The target was the fatty acid kinase subunit A-like C-terminal domain-containing protein from Chloroflexota, or possibly one domain of it: MLSLIPDGDVDSVADRMTKAISNVKTGEITVATRSVEIDGVVVKDGQVIALLDGKLVVSAETVEQGVMDLLEKAEAAEHEIVTLFYGEGMTHVEANRIADVIRAKYSSLEVEVQEGAQPHYQFIISIE

The starting design was a 92-residue minibinder: GPEDFSPREAIRIFDRKVVEKVRKILRERGKIDKEDIRKLVELFRELIQELGIENKVYVLIAFRILRRALRAVVDDGALPELEKFFIEIFRQ

The predicted pose of the binder on its target:
């Protein structure tokens, strides 16, 4: 019995969804409130750090620089959409300012800003 | 410790539970209607409770990806329901 389910309708959509979800990268931006060592990187109190898919990859002097360095490490230029989820310690105005900096550097990216209201992280970032 | 939970684990659980539900709906009816969206929204709420409030944003990242992927198969009248849920969750 030959299958009559149209190729690319049901399973193709679900497979594309699974692939898109598996390819998303996530980042977190926070300010160290004490000296710590994560993944072999020593971070001093007051430094901005960024995690990419759970690994410390950035130490920076400012939140903006942490975001921009994170996006470079994530190879954001090879992606399509970046979403900034700003947390309790970040304002809508500042989050949108940083989004504009991203748009200026990555003219092909769609950049979205959402209130995440999460504690501890100035940003949680999805890269699709 | 600092590696007790991976942000990707919440996304992976979403993939396993939600995408399979979507696959079943599409196999049976070829389209996703408003009631299907409401059921998916309730599944999202259950996943946030199961995974904990601290993982809410990661579940919502997965939800946004789902929303974008579904546009080809969601009835036009059902898309606003996805947007309504997104707004409601972030206002809580």
């Amino acid at each position: 019995m030959l299958s009559l389910i149209p190729d690319g309708d049901v399973d193709s959509v679900a497979d594309r969804m699974t692939k898109a979800i598996s390819n998303v990268k996530t980042g977190e931006i926070t300010v160290a409130t004490r000296s710590v060592e994560i993944d072999g990187v020593v971070v001093k109190d007051g430094q901005v750090i960024a995690l990419l898919d759970g690994k410390l990859v950035v130490s920076a002097e400012t939140v903006e620089q942490g975001v921009m360095d994170l996006l470079e490490k994530a190879e954001a230029a090879e992606h399509e959409i970046v979403t900034l989820f700003y947390g309790e310690g970040m304002t809508h105005v500042e989050a949108n300012r940083i989004a504009d900096v991203i748009r200026a550097k990555y003219s092909s990216l769609e950049v979205e800003v959402q209130e995440g209201a999460q504690p501890h992280y100035q940003f949680i970032i999805s890269i699709e | 410790g600092p590696e007790d939970f991976s942000p990707r684990e919440a996304i992976r659980i979403f993939d396993r539970k939600v995408v399979e539900k979507v696959r079943k709906i599409l196999r049976e009816r070829g389209k996703i209607d408003k009631e299907d969206i409401r059921k998916l929204v309730e599944l999202f709420r259950e996943l946030i409770q199961e995974l904990g409030i601290e993982n809410k944003v990661y579940v919502l990242i997965a939800f946004r990806i789902l929303r974008r992927a579904l546009r080809a198969v969601v009835d036009d009248g059902a898309l606003p329901e996805l947007e309504k849920f997104f707004i409601e969750i972030f206002r809580q």

The site had two neighbouring parts. One was a target helix presenting Val13, Ala14, Met17 and Ile21, with Asp11 near its beginning. The other was a set of strands carrying Phe85 and Ile124 among the acidic Glu28, Glu112 and Glu128. The binder's first helix lay mainly along the target helix, while its third reached across both parts.

All structures and binding effects here were predicted by a model, and experiments might disagree. Each mutant was built on, and compared with, the baseline, meaning the best design up to that point.

## Arg64 to leucine

R64L was predicted to be severely damaging. In the binder's third helix, Arg64 had formed a salt bridge with the target's Glu112. Leucine offers neither a charge nor a hydrogen-bond donor, so it probably left that carboxylate without a partner. The mutant could not be placed reliably on the target, which left its contacts unknown.

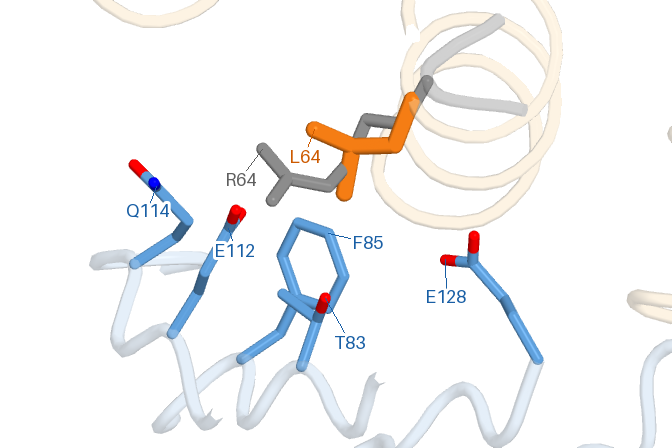
R64L near the target's Glu112, Phe85 and Glu128, with the old side chain in gray, the new one in orange and target residues in blue. Here and below, any dashes link polar atoms that lie close in one sampled model; the description keeps to bonds found in a majority of the models.

## Positions 15, 66 and 69

The triple mutant D15H/L66R/A69M scored far below the baseline. Asp15, in the binder's first helix, had hydrogen-bonded to the target's Thr18 and touched Ile21. Leu66 and Ala69, in the third helix, had both rested against the target's Met17. A charge and a longer side chain may have been hard to fit around that methionine, but no dependable binding arrangement emerged, and the changes could not be judged separately.

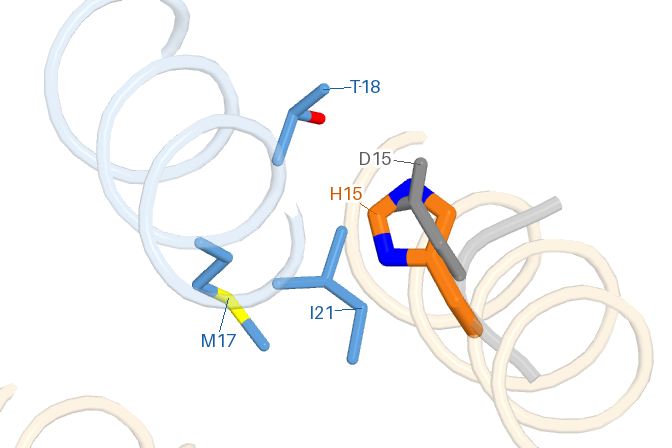
D15H beside the target's Met17, Thr18 and Ile21.

## Leu70 to isoleucine

L70I was predicted to be tolerated. Leu70 in the third helix had leaned on the target's Met17, whereas isoleucine made no lasting contact. The binder shifted: its Val19 left Met17, while its Arg23 and Arg27 reached the target's Val10 and its Leu26 reached Pro6. The gains may have offset the losses, and the baseline stayed as it was.

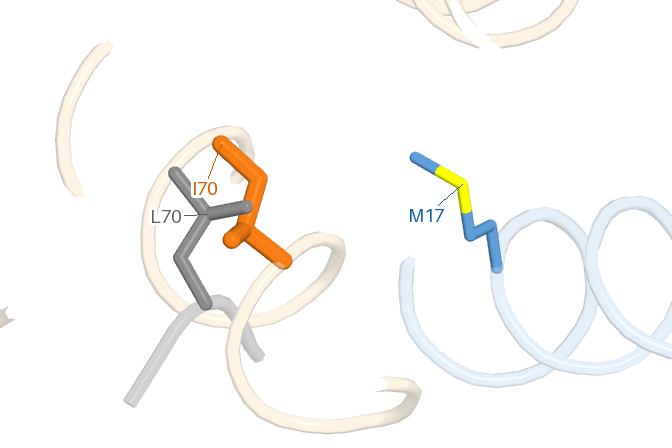
L70I near the target's Met17.

## Val57 to leucine

With V57L, the prediction fell far below the baseline. Val57 in the third helix had nestled against the target's Phe85, Gly116 and Ile124. Leucine is also hydrophobic but reaches farther, so this spot may have had room only for a compact side chain. The model found no convincing complex in which to check that idea.

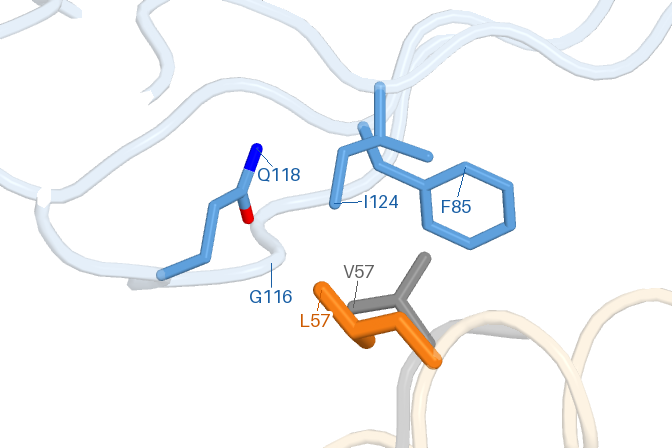
V57L among the target's Phe85, Gly116, Gln118 and Ile124.

## Ile87 to lysine

I87K scored about level with the baseline and was not kept. Neither side chain at this position in the fourth helix made sustained contact with the target, which likely explained why a new charge mattered so little. Nearby, the binder's Phe90 exchanged the target's Gly116 for Gln114.

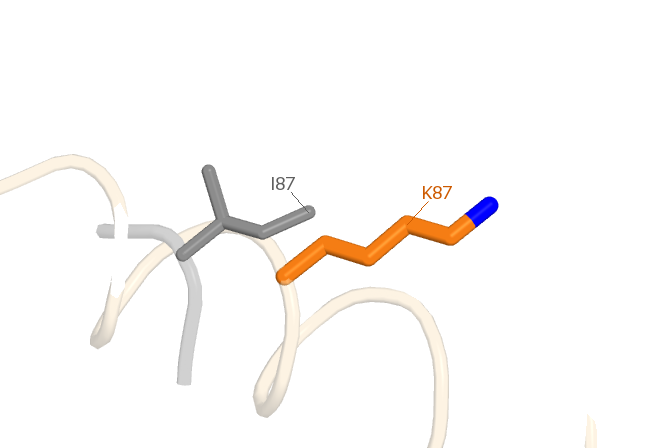
I87K, with no target residue close enough to be drawn.

## Tyr58 to glutamate

Y58E was predicted to be damaging. Tyr58 in the third helix had done two jobs, hydrogen-bonding to the target's Glu28 and lying against both Glu28 and Ile124. Glutamate did neither, and its negative charge was presumably unwelcome near another carboxylate. The binder shifted, gaining some contact with the target helix but losing some with Ser126 on the strands.

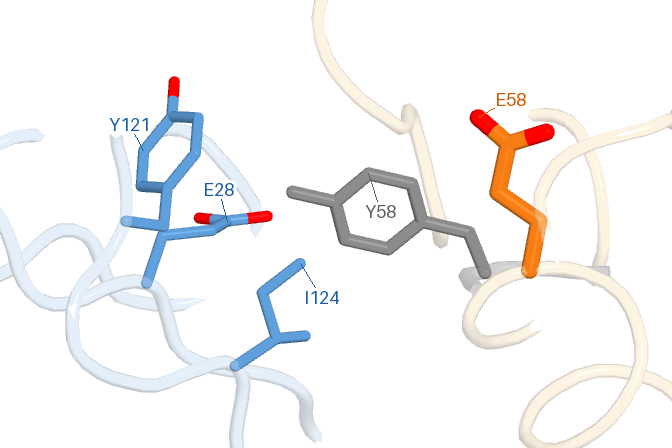
Y58E near the target's Glu28, Tyr121 and Ile124.

## Arg64 to histidine

R64H scored below the baseline. Histidine replaced the salt bridge to the target's Glu112 with a hydrogen bond and settled against Thr83, Phe85 and Gln114. Elsewhere, the binder's Val57 lost Phe85 and its Tyr58 lost Ile124. Keeping a polar link may explain why the predicted damage was milder than with leucine, but a mostly neutral ring seemed a poor substitute for arginine's charge.

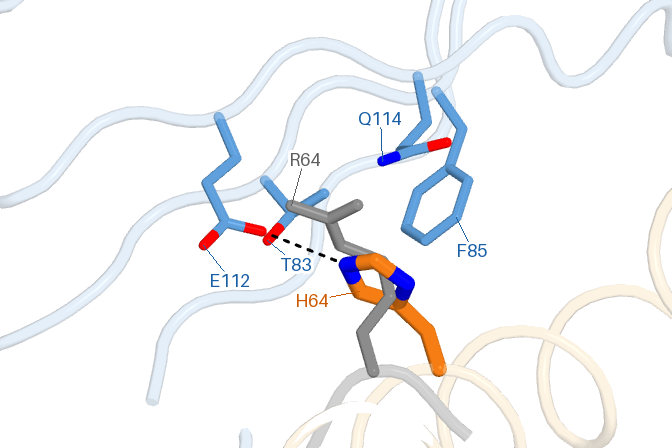
R64H with the target's Thr83, Phe85, Glu112 and Gln114.

## Leu26 to proline

The model predicted L26P to be tolerated. Leu26 in the first helix had touched the target's Val10 and Val13. Proline gave up both, while the binder's Val73 picked up the target's Gly8. Proline also tends to disrupt helices, so the contacts did not readily explain the even result. The baseline retained leucine.

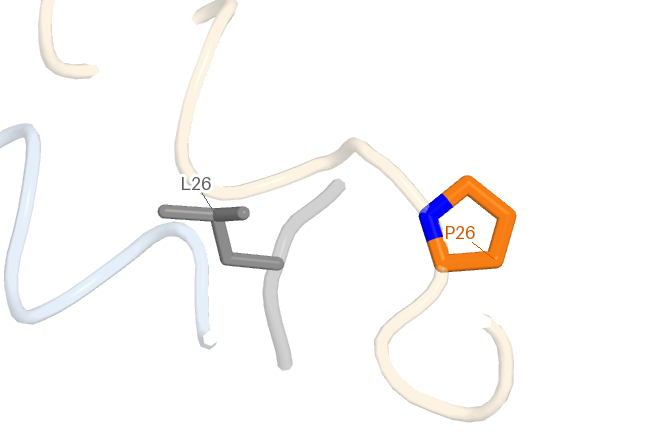
L26P, with the old binder overlaid on the new pose and no target residue near enough to be drawn.

## Ala69 to valine

A69V came out as damaging in the prediction. Both side chains touched the target's Met17 from the third helix, so the added bulk brought no new partner, and the binder's Val19 lost the target's Ala14. A branched residue may have held the helices slightly apart. Valine also favors helices less than alanine does.

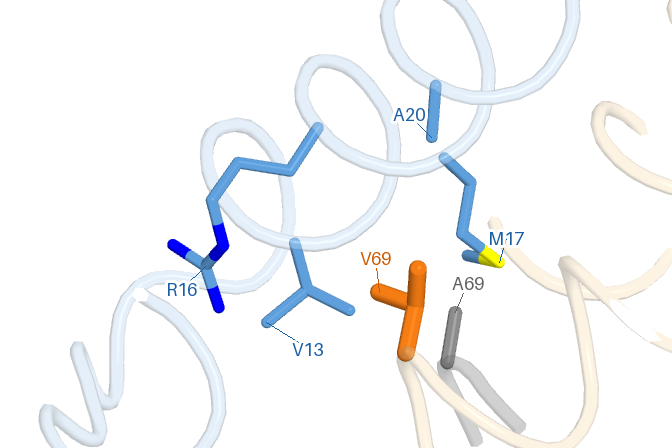
A69V facing the target's Val13, Arg16, Met17 and Ala20.

## Arg64 to tyrosine

R64Y scored below the baseline. Much like histidine, tyrosine hydrogen-bonded to the target's Glu112 and lay against Thr83 and Phe85, while the binder's Leu26 lost the target's Val13. Together, the substitutions at position 64 suggested an order of preference: a salt bridge first, a neutral hydrogen bond second, and a purely hydrophobic side chain last.

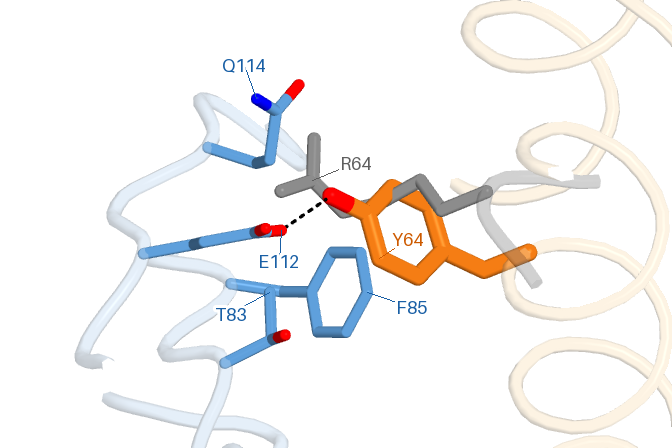
R64Y beside the target's Thr83, Phe85, Glu112 and Gln114.

## Positions 8, 15 and 57

R8Y/D15M/V57P was predicted to be advantageous and became the baseline. In the first helix, Tyr8 gave up arginine's salt bridge with the target's Asp53 but lay against both Asp53 and Gly54. Met15 lost aspartate's hydrogen bond to Thr18 and kept the contact with Ile21, a natural partner for a nonpolar side chain. In the third helix, Pro57 held on to Phe85, Gly116 and Ile124, consistent with a preference there for compact residues.

The binder also shifted, and its Ile32, in a loop, formed a backbone-to-backbone hydrogen bond with the target's Leu4. Because the changes arrived together, none could be credited individually.

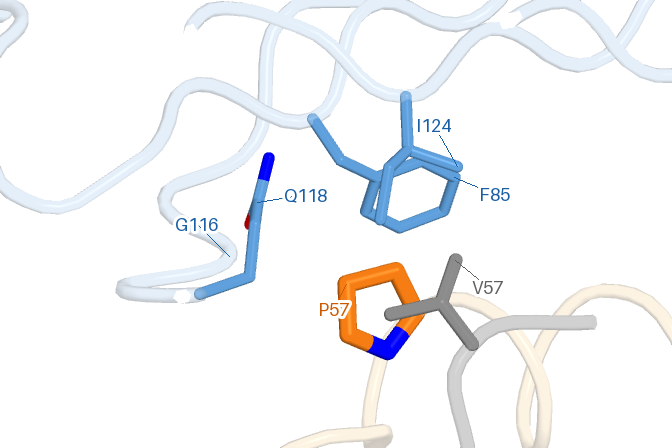
V57P among the target's Phe85, Gly116, Gln118 and Ile124.

## Arg68 to alanine

R68A scored above the new baseline and was carried forward. Arg68 in the third helix had formed a salt bridge with the target's Glu128, whereas alanine only grazed Ala20 and Val24. The gains appeared elsewhere: the binder's Arg64 hydrogen-bonded to the target's Ser126, its Ala72 met Arg16, and its Lys31 met Ile5. Removing a long side chain may have let the helix seat more closely and given Arg64, one turn away, more room. A salt bridge evidently did not guarantee that a residue was the best choice.

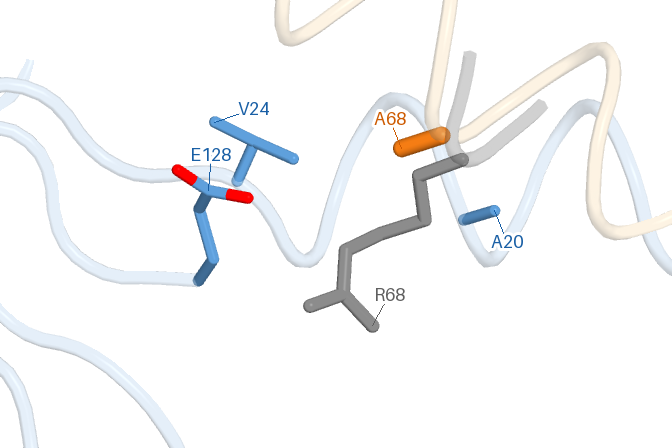
R68A near the target's Ala20, Val24 and Glu128.

## Ile65 to lysine

I65K was also predicted to be advantageous, and it joined the baseline. Ile65 in the third helix had rested on the target's Ile21 and Val24. Lysine kept those contacts and added hydrogen bonds to the backbone of both residues. This probably suited the end of the target helix, where free carbonyls can accept an amino group while lysine's carbon chain covers the nonpolar side chains. The gain came despite some losses, including the contact between the binder's Ile61 and the target's Phe85.

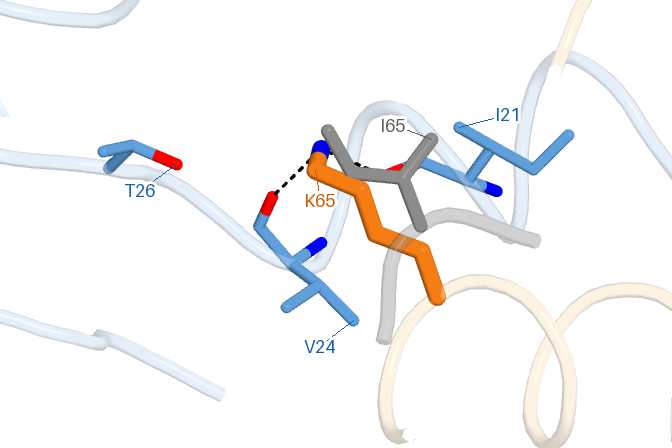
I65K with the target's Ile21, Val24 and Thr26.

## Leu60 to methionine

L60M left the prediction essentially unchanged and was not adopted. Leucine and methionine both lay against the target's Phe85 from the third helix. Either flexible hydrophobic side chain apparently served to cover the ring.

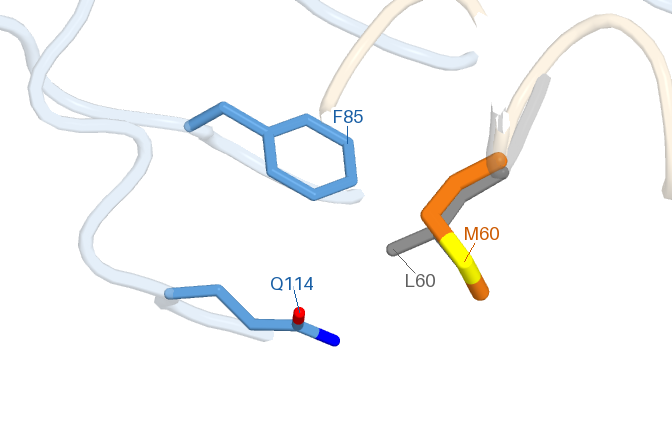
L60M beside the target's Phe85 and Gln114.

## Ala72 to valine

A72V was predicted to be tolerated, leaving the baseline in place. Ala72 in the third helix had touched the target's Arg16 and hydrogen-bonded to it through the binder's backbone. Valine lost that bond but touched both Arg16 and Met17, while the binder's Val74 lost the target's Leu4. The exchange seemed roughly even, in contrast to the same substitution at position 69.

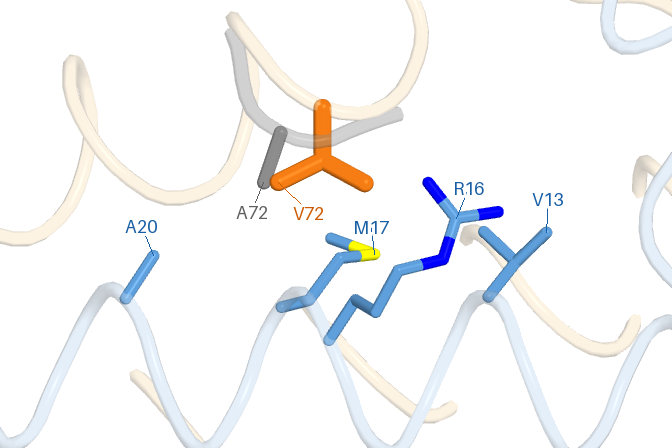
A72V facing the target's Val13, Arg16, Met17 and Ala20.

## Leu82 to isoleucine

L82I scored on a par with the baseline and was set aside. Neither residue in the fourth helix engaged the target persistently. The binder's Lys34 gained a backbone hydrogen bond with the target's Leu2 and its Ile32 stopped resting against Leu4, a rearrangement with little predicted effect.

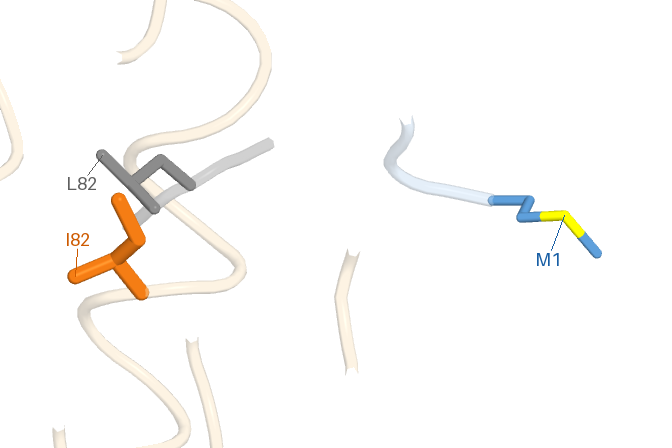
L82I near the target's Met1.

## The resulting design

The best design overall carried R8Y/D15M/V57P/I65K/R68A. It scored far above the starting design, and its interface was predicted with confidence.

Its sequence was: GPEDFSPYEAIRIFMRKVVEKVRKILRERGKIDKEDIRKLVELFRELIQELGIENKPYVLIAFRKLRAALRAVVDDGALPELEKFFIEIFRQ

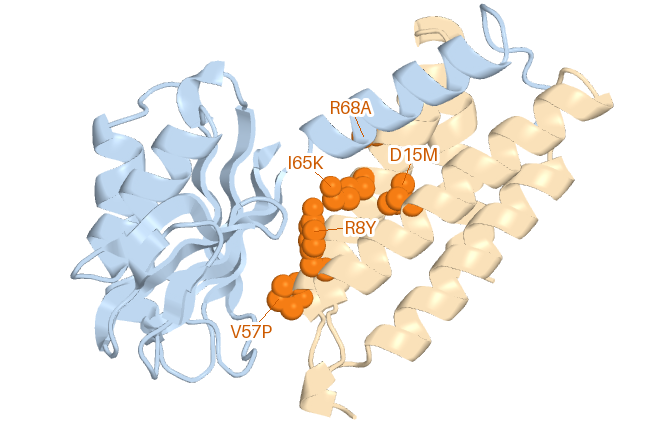
The whole final complex, with the target in pale blue, the binder in pale orange and the side chains that differ from the start as orange spheres.

## What this target wants from a binder

On the target's strands, the predictions favored a positive charge at binder position 64. In the final model, Arg64 bridged Glu112 and Glu128 and hydrogen-bonded to Thr83 and Ser126. They also favored tyrosine at 58 to serve Glu28 and Ile124, and a compact valine or proline at 57 against Phe85 and Ile124. Leucine or methionine suited position 60.

Along the target helix, they favored nonpolar side chains around Met17, small residues at binder positions 68 and 69, and lysine at 65 to reach the backbone of Ile21 and Val24. The binder's Tyr8 and Met15 were favored only as a set with Pro57. Its Arg23 and Arg27 paired with the target's Asp11, and its Ile32 with the backbone of Leu4, though these positions were never varied.

The predictions argued against a neutral residue at binder position 64, an acid at 58, leucine at 57, valine at 69 and the D15H/L66R/A69M combination. The changes tried at positions 26, 70, 72, 82 and 87 made little predicted difference.